# Minibinder mutations against an Actinomycetes response regulatory domain-containing protein

Target sequence: MRGALALLLGMEDDLEVVAQVATGDAIVDAVLTHRPDVALLDIELPGMSGLDAAAELREQAPDCRVLILTTFGRPGYLRRAMEAGAAGFLVKDGPVEELAEAIRRVLTGETVIDPALAAAALSAGPSPLTARECDVLKASVDGATVADIAAKLHLSESTVRNYLSSAIGKTGTRNRMEAMREARQQGWL

Starting minibinder: SIRPPIGMAGANKKFAQNILRGLKELKKRPGVDREEFKEAVREYIRDLEASPEDNSELIRQARELLQ

Predicted starting complex, target first:
Amino acid sequence: MRGALALLLGMEDDLEVVAQVATGDAIVDAVLTHRPDVALLDIELPGMSGLDAAAELREQAPDCRVLILTTFGRPGYLRRAMEAGAAGFLVKDGPVEELAEAIRRVLTGETVIDPALAAAALSAGPSPLTARECDVLKASVDGATVADIAAKLHLSESTVRNYLSSAIGKTGTRNRMEAMREARQQGWL
Amino acid sequence: SIRPPIGMAGANKKFAQNILRGLKELKKRPGVDREEFKEAVREYIRDLEASPEDNSELIRQARELLQ
Repeated sequence: MRGALALLLGMEDDLEVVAQVATGDAIVDAVLTHRPDVALLDIELPGMSGLDAAAELREQAPDCRVLILTTFGRPGYLRRAMEAGAAGFLVKDGPVEELAEAIRRVLTGETVIDPALAAAALSAGPSPLTARECDVLKASVDGATVADIAAKLHLSESTVRNYLSSAIGKTGTRNRMEAMREARQQGWL
Repeated sequence: SIRPPIGMAGANKKFAQNILRGLKELKKRPGVDREEFKEAVREYIRDLEASPEDNSELIRQARELLQ
């Protein structure tokens, strides 16, 4: 889809695609090399996340405006994008013409945010999860046992169970699978 | 500008539909580099084929653009 999107954006007389990268790890180098006015970043990139890349760009290339695109408009993603200094945040469900217009608005200094997502982020508030609770939930993938998680994170099994129990309680869910799903749906992970 | 190399997830089928609509309009415009256009369509198809979602109709329509 990247090439098709680039070709479609290039149809706009005032837009030029100067670089395309396949991984989050390549973002900063590409921006420093090509010096674009706007970087379009997907949160769900292989390697470095688009949110981590946005934070890095704020440090290393502050003149480059960042517009975050995401498959899922998760309230926690918006909060994290704003903390990383992103100039905009859009869900990938609109026409390409809408994206081109968002790019133009960002270049004039406007902050571009989907109003429904902004309302959802305000309603949801900040993440209730601690960094360790997030670590434990992330390590829960692929049927990992409490023993597996404890070994991976260098924690005792009782400590892992306590973080899982806390995360389940904080997400308002009934078990580890539901807690993971809820945390992902909210954008807290 | 960055996009993931993995195909479109089925959860964003609406975005894939919008891209296809744009490609159909682009094919009609004079002056479009034919090989660049075809490569973009082939990439679009590859991404849809890699998706776990059923994208058969989008793929069928995209293949028509290569003819």

All structures and binding effects described here were computed, not measured.

## R3Q, N12E and D47W

The first candidate combined R3Q, N12E and D47W and was predicted to bind worse than the starting design. Originally, binder R3 lay against target L45, binder N12 grazed target T71 and K92, and binder D47 hydrogen-bonded to the backbone of target M1. The candidate could not be placed reliably, so its contacts offered no explanation. The starting design remained the baseline.

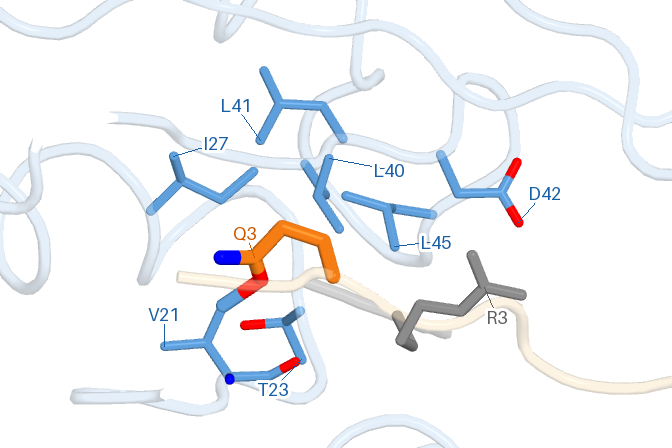
R3Q, with the old side chain in gray, the new one in orange, and target residues including V21, D42 and L45 in blue. Here and below, any dashes link polar atoms that lie close in one sampled model; the text counts only contacts that most of the models share.

## E36I

E36I left predicted affinity about the same. The glutamate had rested on target L7, which isoleucine only brushed in a shifted pose, suggesting that this contact mattered little. The mutation was not kept.

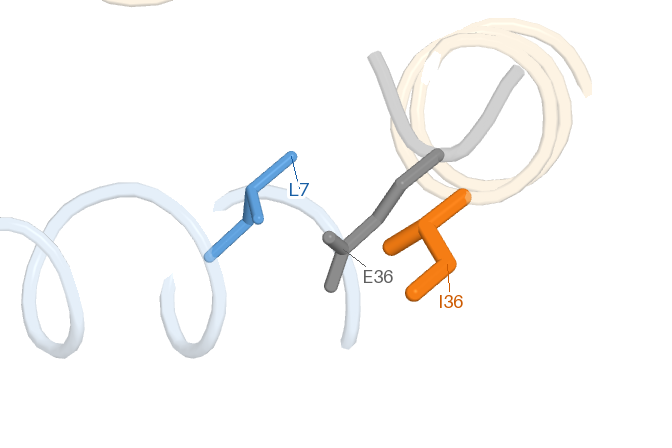
E36I beside target L7.

## P4L, M8L and A9S

With P4L, M8L and A9S, predicted affinity increased greatly. The pose shifted: where binder P4 had touched target L45, leucine met target V17, V38 and I103 and formed backbone hydrogen bonds with E16 and V18. Binder L8 retained contact with target M1 and added backbone bonds to R2 and V21, while binder S9 made only glancing contacts.

Unlike proline, leucine has a backbone NH to donate, which may have helped the binder's strand pair with the target, although no mutation was tested alone. This candidate became the baseline.

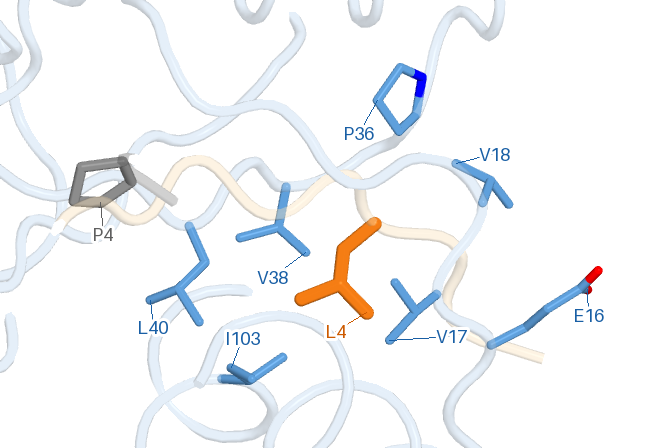
P4L near target V17, V38 and I103, with the old binder laid onto the new pose.

## G22S

G22S made no clear difference to predicted binding. Serine settled against target L8, which glycine had scarcely reached, but the added contact apparently contributed little. The baseline stood.

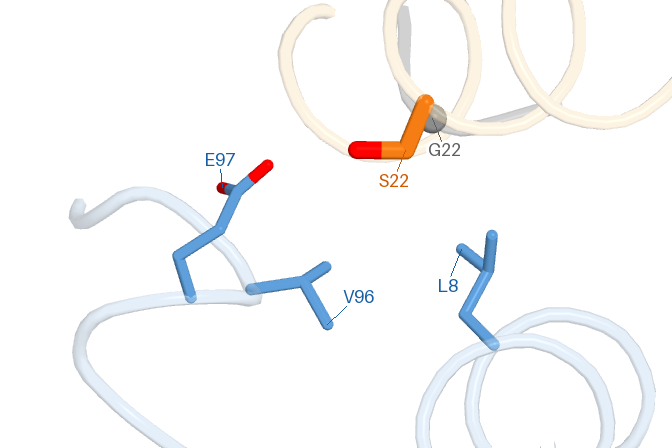
G22S with target L8, V96 and E97.

## L23E

L23E was expected to hurt binding severely and was dropped. The leucine, in the binder's first helix, had packed against target A4, whereas glutamate found no stable partner. Placing a charge beside this nonpolar surface was probably costly.

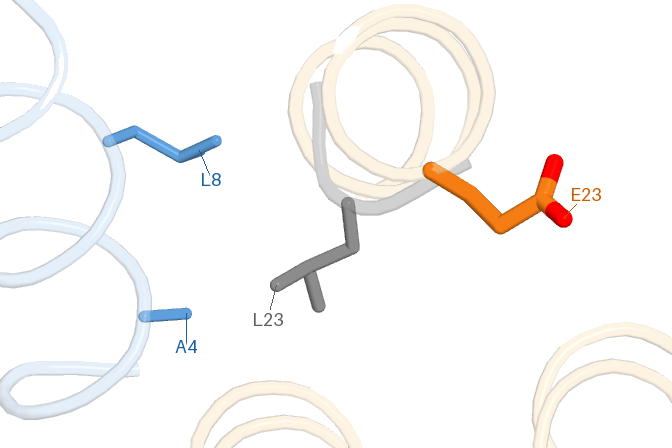
L23E beside target A4 and L8.

## I2R, R29V and E43V

The modelled interface deteriorated sharply with I2R, R29V and E43V. Arginine at binder position 2 preserved the backbone pairing but lost isoleucine's packing against target L15. Binder V29 lost a faint contact with target M11, and binder V43 could not reproduce glutamate's hydrogen bonds to the backbone of target M1, R2 and G3. Either the nonpolar or the polar losses could have been responsible. None of the mutations was kept.

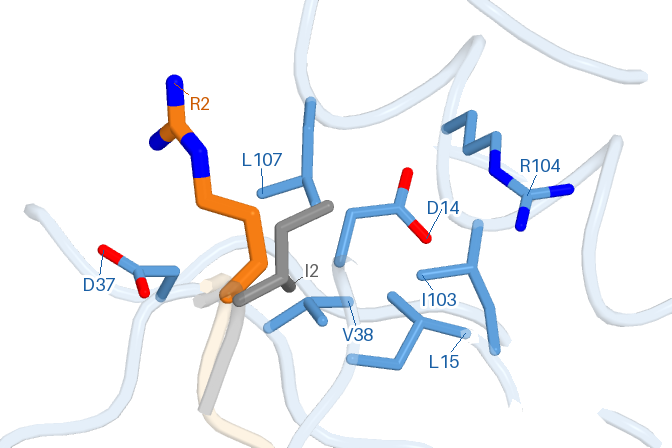
I2R near target D14, L15 and L107.

## S1N, L4M and Y44W

The candidate carrying S1N, L4M and Y44W was predicted to bind far worse and was set aside. Binder N1 reached target D14, binder M4 kept leucine's contacts while adding target L15 and L40, and binder W44 stayed on target M1. These local contacts did not explain the decline, though losses elsewhere, including the bond from binder E43 to the target R2 backbone, may have contributed.

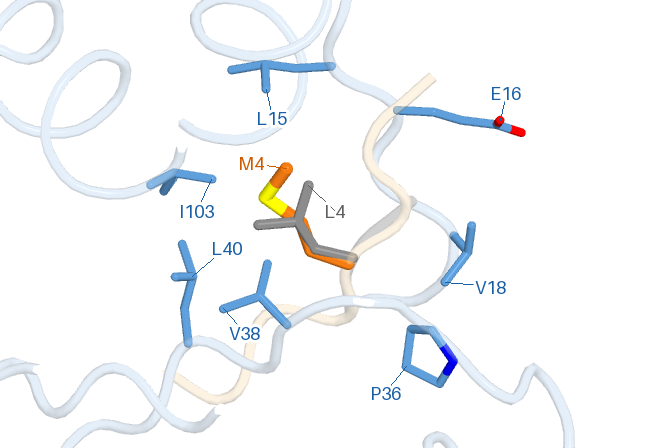
L4M among target L15, V38, L40 and I103.

## P5L

P5L improved the modelled interface. Leucine retained proline's contacts with target A19, P36 and A39, and traded V18 and I27 for A30 and V31. It also formed a backbone hydrogen bond with target V38, alongside the existing one with L40. Freeing the backbone NH probably extended the strand pairing while keeping a suitably nonpolar side chain. P5L joined the baseline.

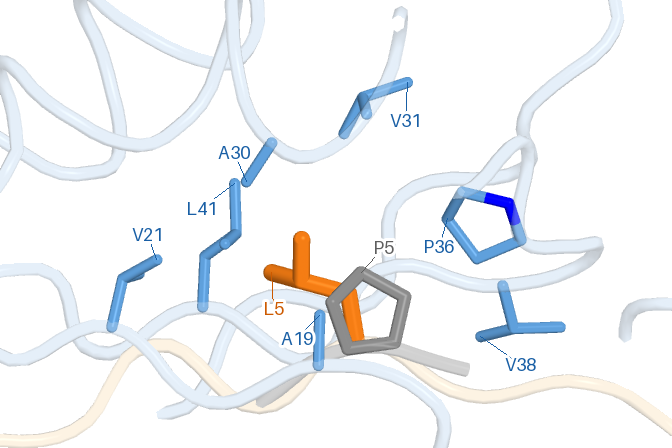
P5L among target A19, A30, V31 and V38.

## L8M, N12D and G22A

Predicted affinity held roughly steady with L8M, N12D and G22A. Methionine kept the backbone bonds at binder position 8 while exchanging target M1 for target L5. Binder residue 12 moved from target K92 to T71, and binder A22 leaned on target L8. These exchanges seemed to bring no net benefit, and the baseline was retained.

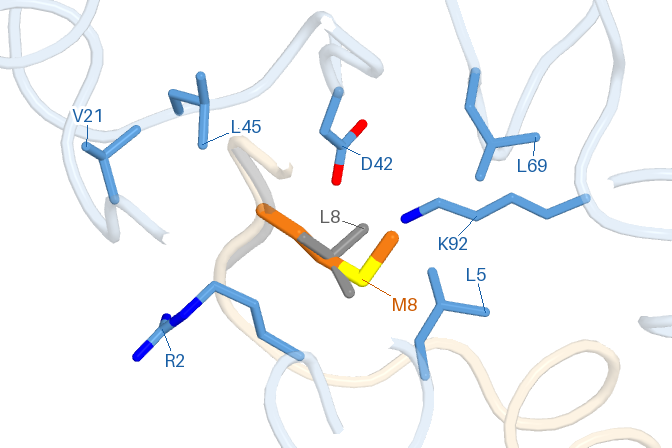
L8M near target R2, L5 and V21.

## S9A, K14V and L26A

Together, S9A, K14V and L26A were expected neither to help nor to hurt. Binder A9 and V14 still touched target P46 and D93, respectively. Binder A26 kept target M11 but lost L7 and L8. That packing may have been dispensable, or offset by a new salt bridge between binder R21 and target E97. The mutations were not carried forward.

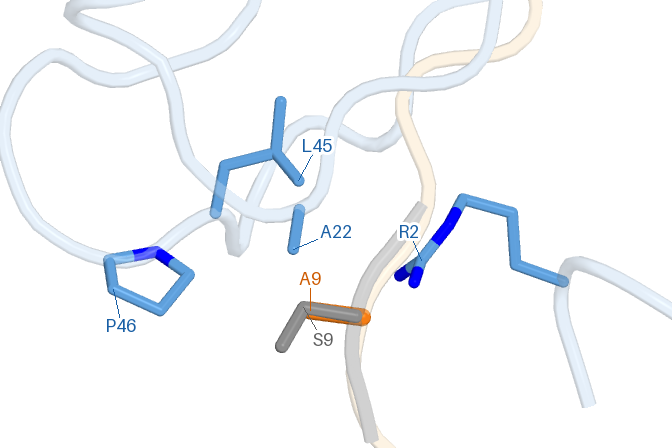
S9A near target L45 and P46.

## R3K, L5M and L8M

The combination of R3K, L5M and L8M was predicted to bind about as well as the baseline, which stayed in place. Lysine lost arginine's hydrogen bond to the target H34 backbone. Binder M5 added target I27, and binder M8 added target L5 and D42. All three kept their own backbone bonds, which may explain why these conservative changes were tolerated.

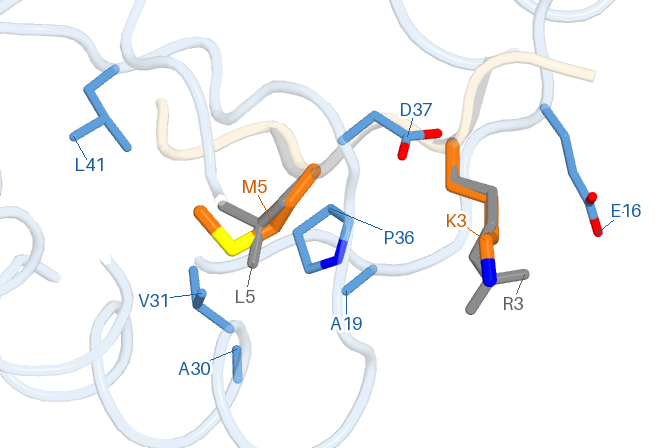
L5M and R3K with target A30, V31, P36 and D37.

## A11W

A11W left predicted binding essentially unchanged and was not adopted. Tryptophan lay against target M1, which alanine had only skimmed, but binder L8 and I19 lost their contacts with that residue. The ring seemed to replace existing packing rather than add to it.

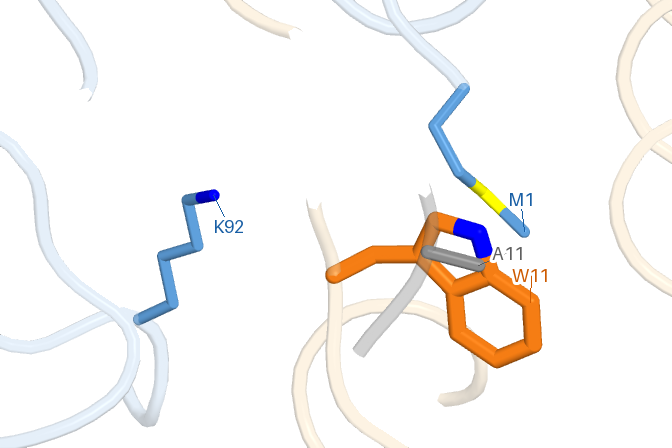
A11W beside target M1 and K92.

## R3K, I6A and L8F

Predicted affinity decreased steeply with R3K, I6A and L8F. Binder A6 kept its backbone pairing but gave up isoleucine's packing against target R2, L5, A6 and V17. Binder F8 lost the backbone bond to target V21, and binder K3 lost target H34 and P36. Since R3K had been tolerated in another combination, a cavity at position 6 or crowding at position 8 seemed the likelier cause. The baseline was unchanged.

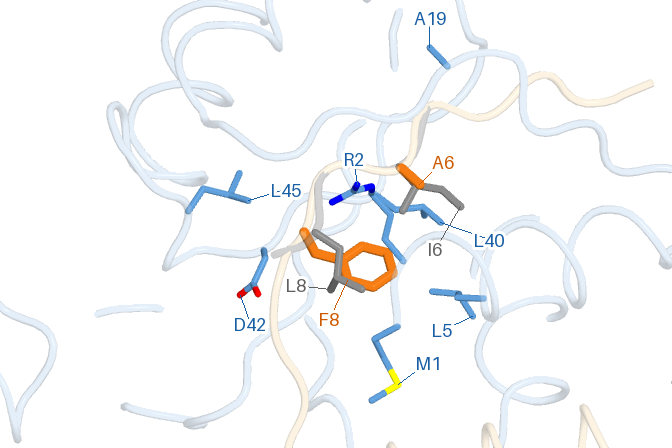
L8F and I6A near target R2, L5, A19 and D42.

## L5Y

L5Y was expected to hurt binding and was rejected. Tyrosine kept leucine's contacts and also reached target V21, I27 and L41, but backbone bonds from binder L4 to target A19 and from binder L8 to target R2 disappeared. The bulky ring may have displaced the strand where leucine and flexible methionine had fitted.

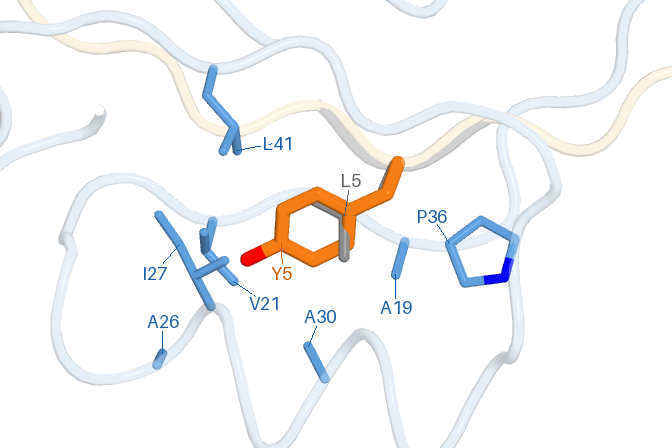
L5Y among target V21, I27, A30 and L41.

## L8Q, F15N and E43D

With L8Q, F15N and E43D, the modelled interface deteriorated greatly. Binder Q8 lost target M1, and binder N15 lost target M1 and L5. The shorter binder D43 gave up both the salt bridge and the hydrogen bond to target R2. Reduced nonpolar cover and reduced reach were both plausible causes, and the candidate was discarded.

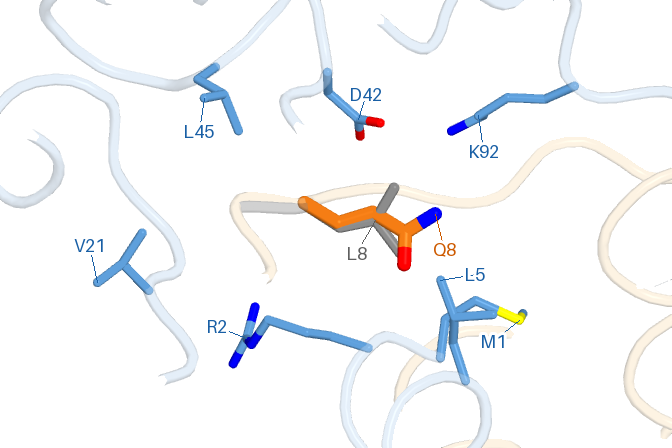
L8Q near target M1, R2 and D42.

## The resulting design and what the predictions favor

The best design carried P4L, P5L, M8L and A9S. It had a confidently modelled interface and was predicted to bind far better than the start.

Final sequence: SIRLLIGLSGANKKFAQNILRGLKELKKRPGVDREEFKEAVREYIRDLEASPEDNSELIRQARELLQ

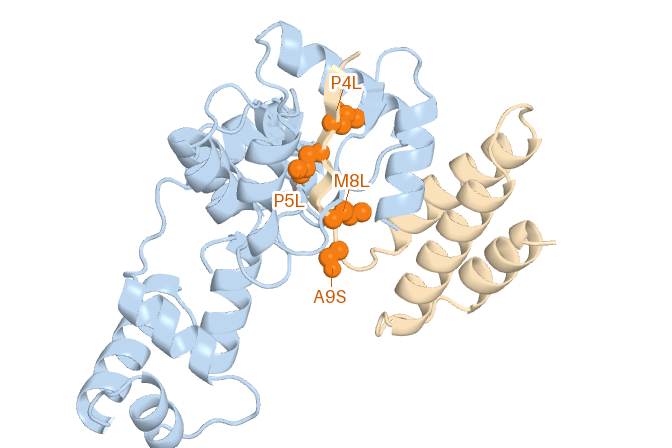
The final complex, with the target in pale blue, the binder in pale orange and the mutated side chains as orange spheres.

The predictions favor a binder strand, spanning positions 2–8, whose backbone pairs with target segments D14–V21 and D37–D42. Its preferred side chains are mostly aliphatic: binder I2 against target L15 and L107, binder L4 against target V17, V38 and I103, and binder I6 against target L5 and A6. Leucine or methionine appears suitable at binder positions 5 and 8.

On the binder's helices, the models favor nonpolar F15, I19 and L23 over target M1, A4, L5 and L8, with binder E43 reaching target R2 and the neighboring backbone. The evidence for individual side chains is firmest at binder positions 5 and 23, which were mutated alone.

The predictions argue against proline or tyrosine at binder position 5 and glutamate at 23. Combined mutations also suggest avoiding proline at 4, a small residue at 6, aromatic bulk at 8, polar replacements at 2, 8 or 15, and a shorter side chain at 43.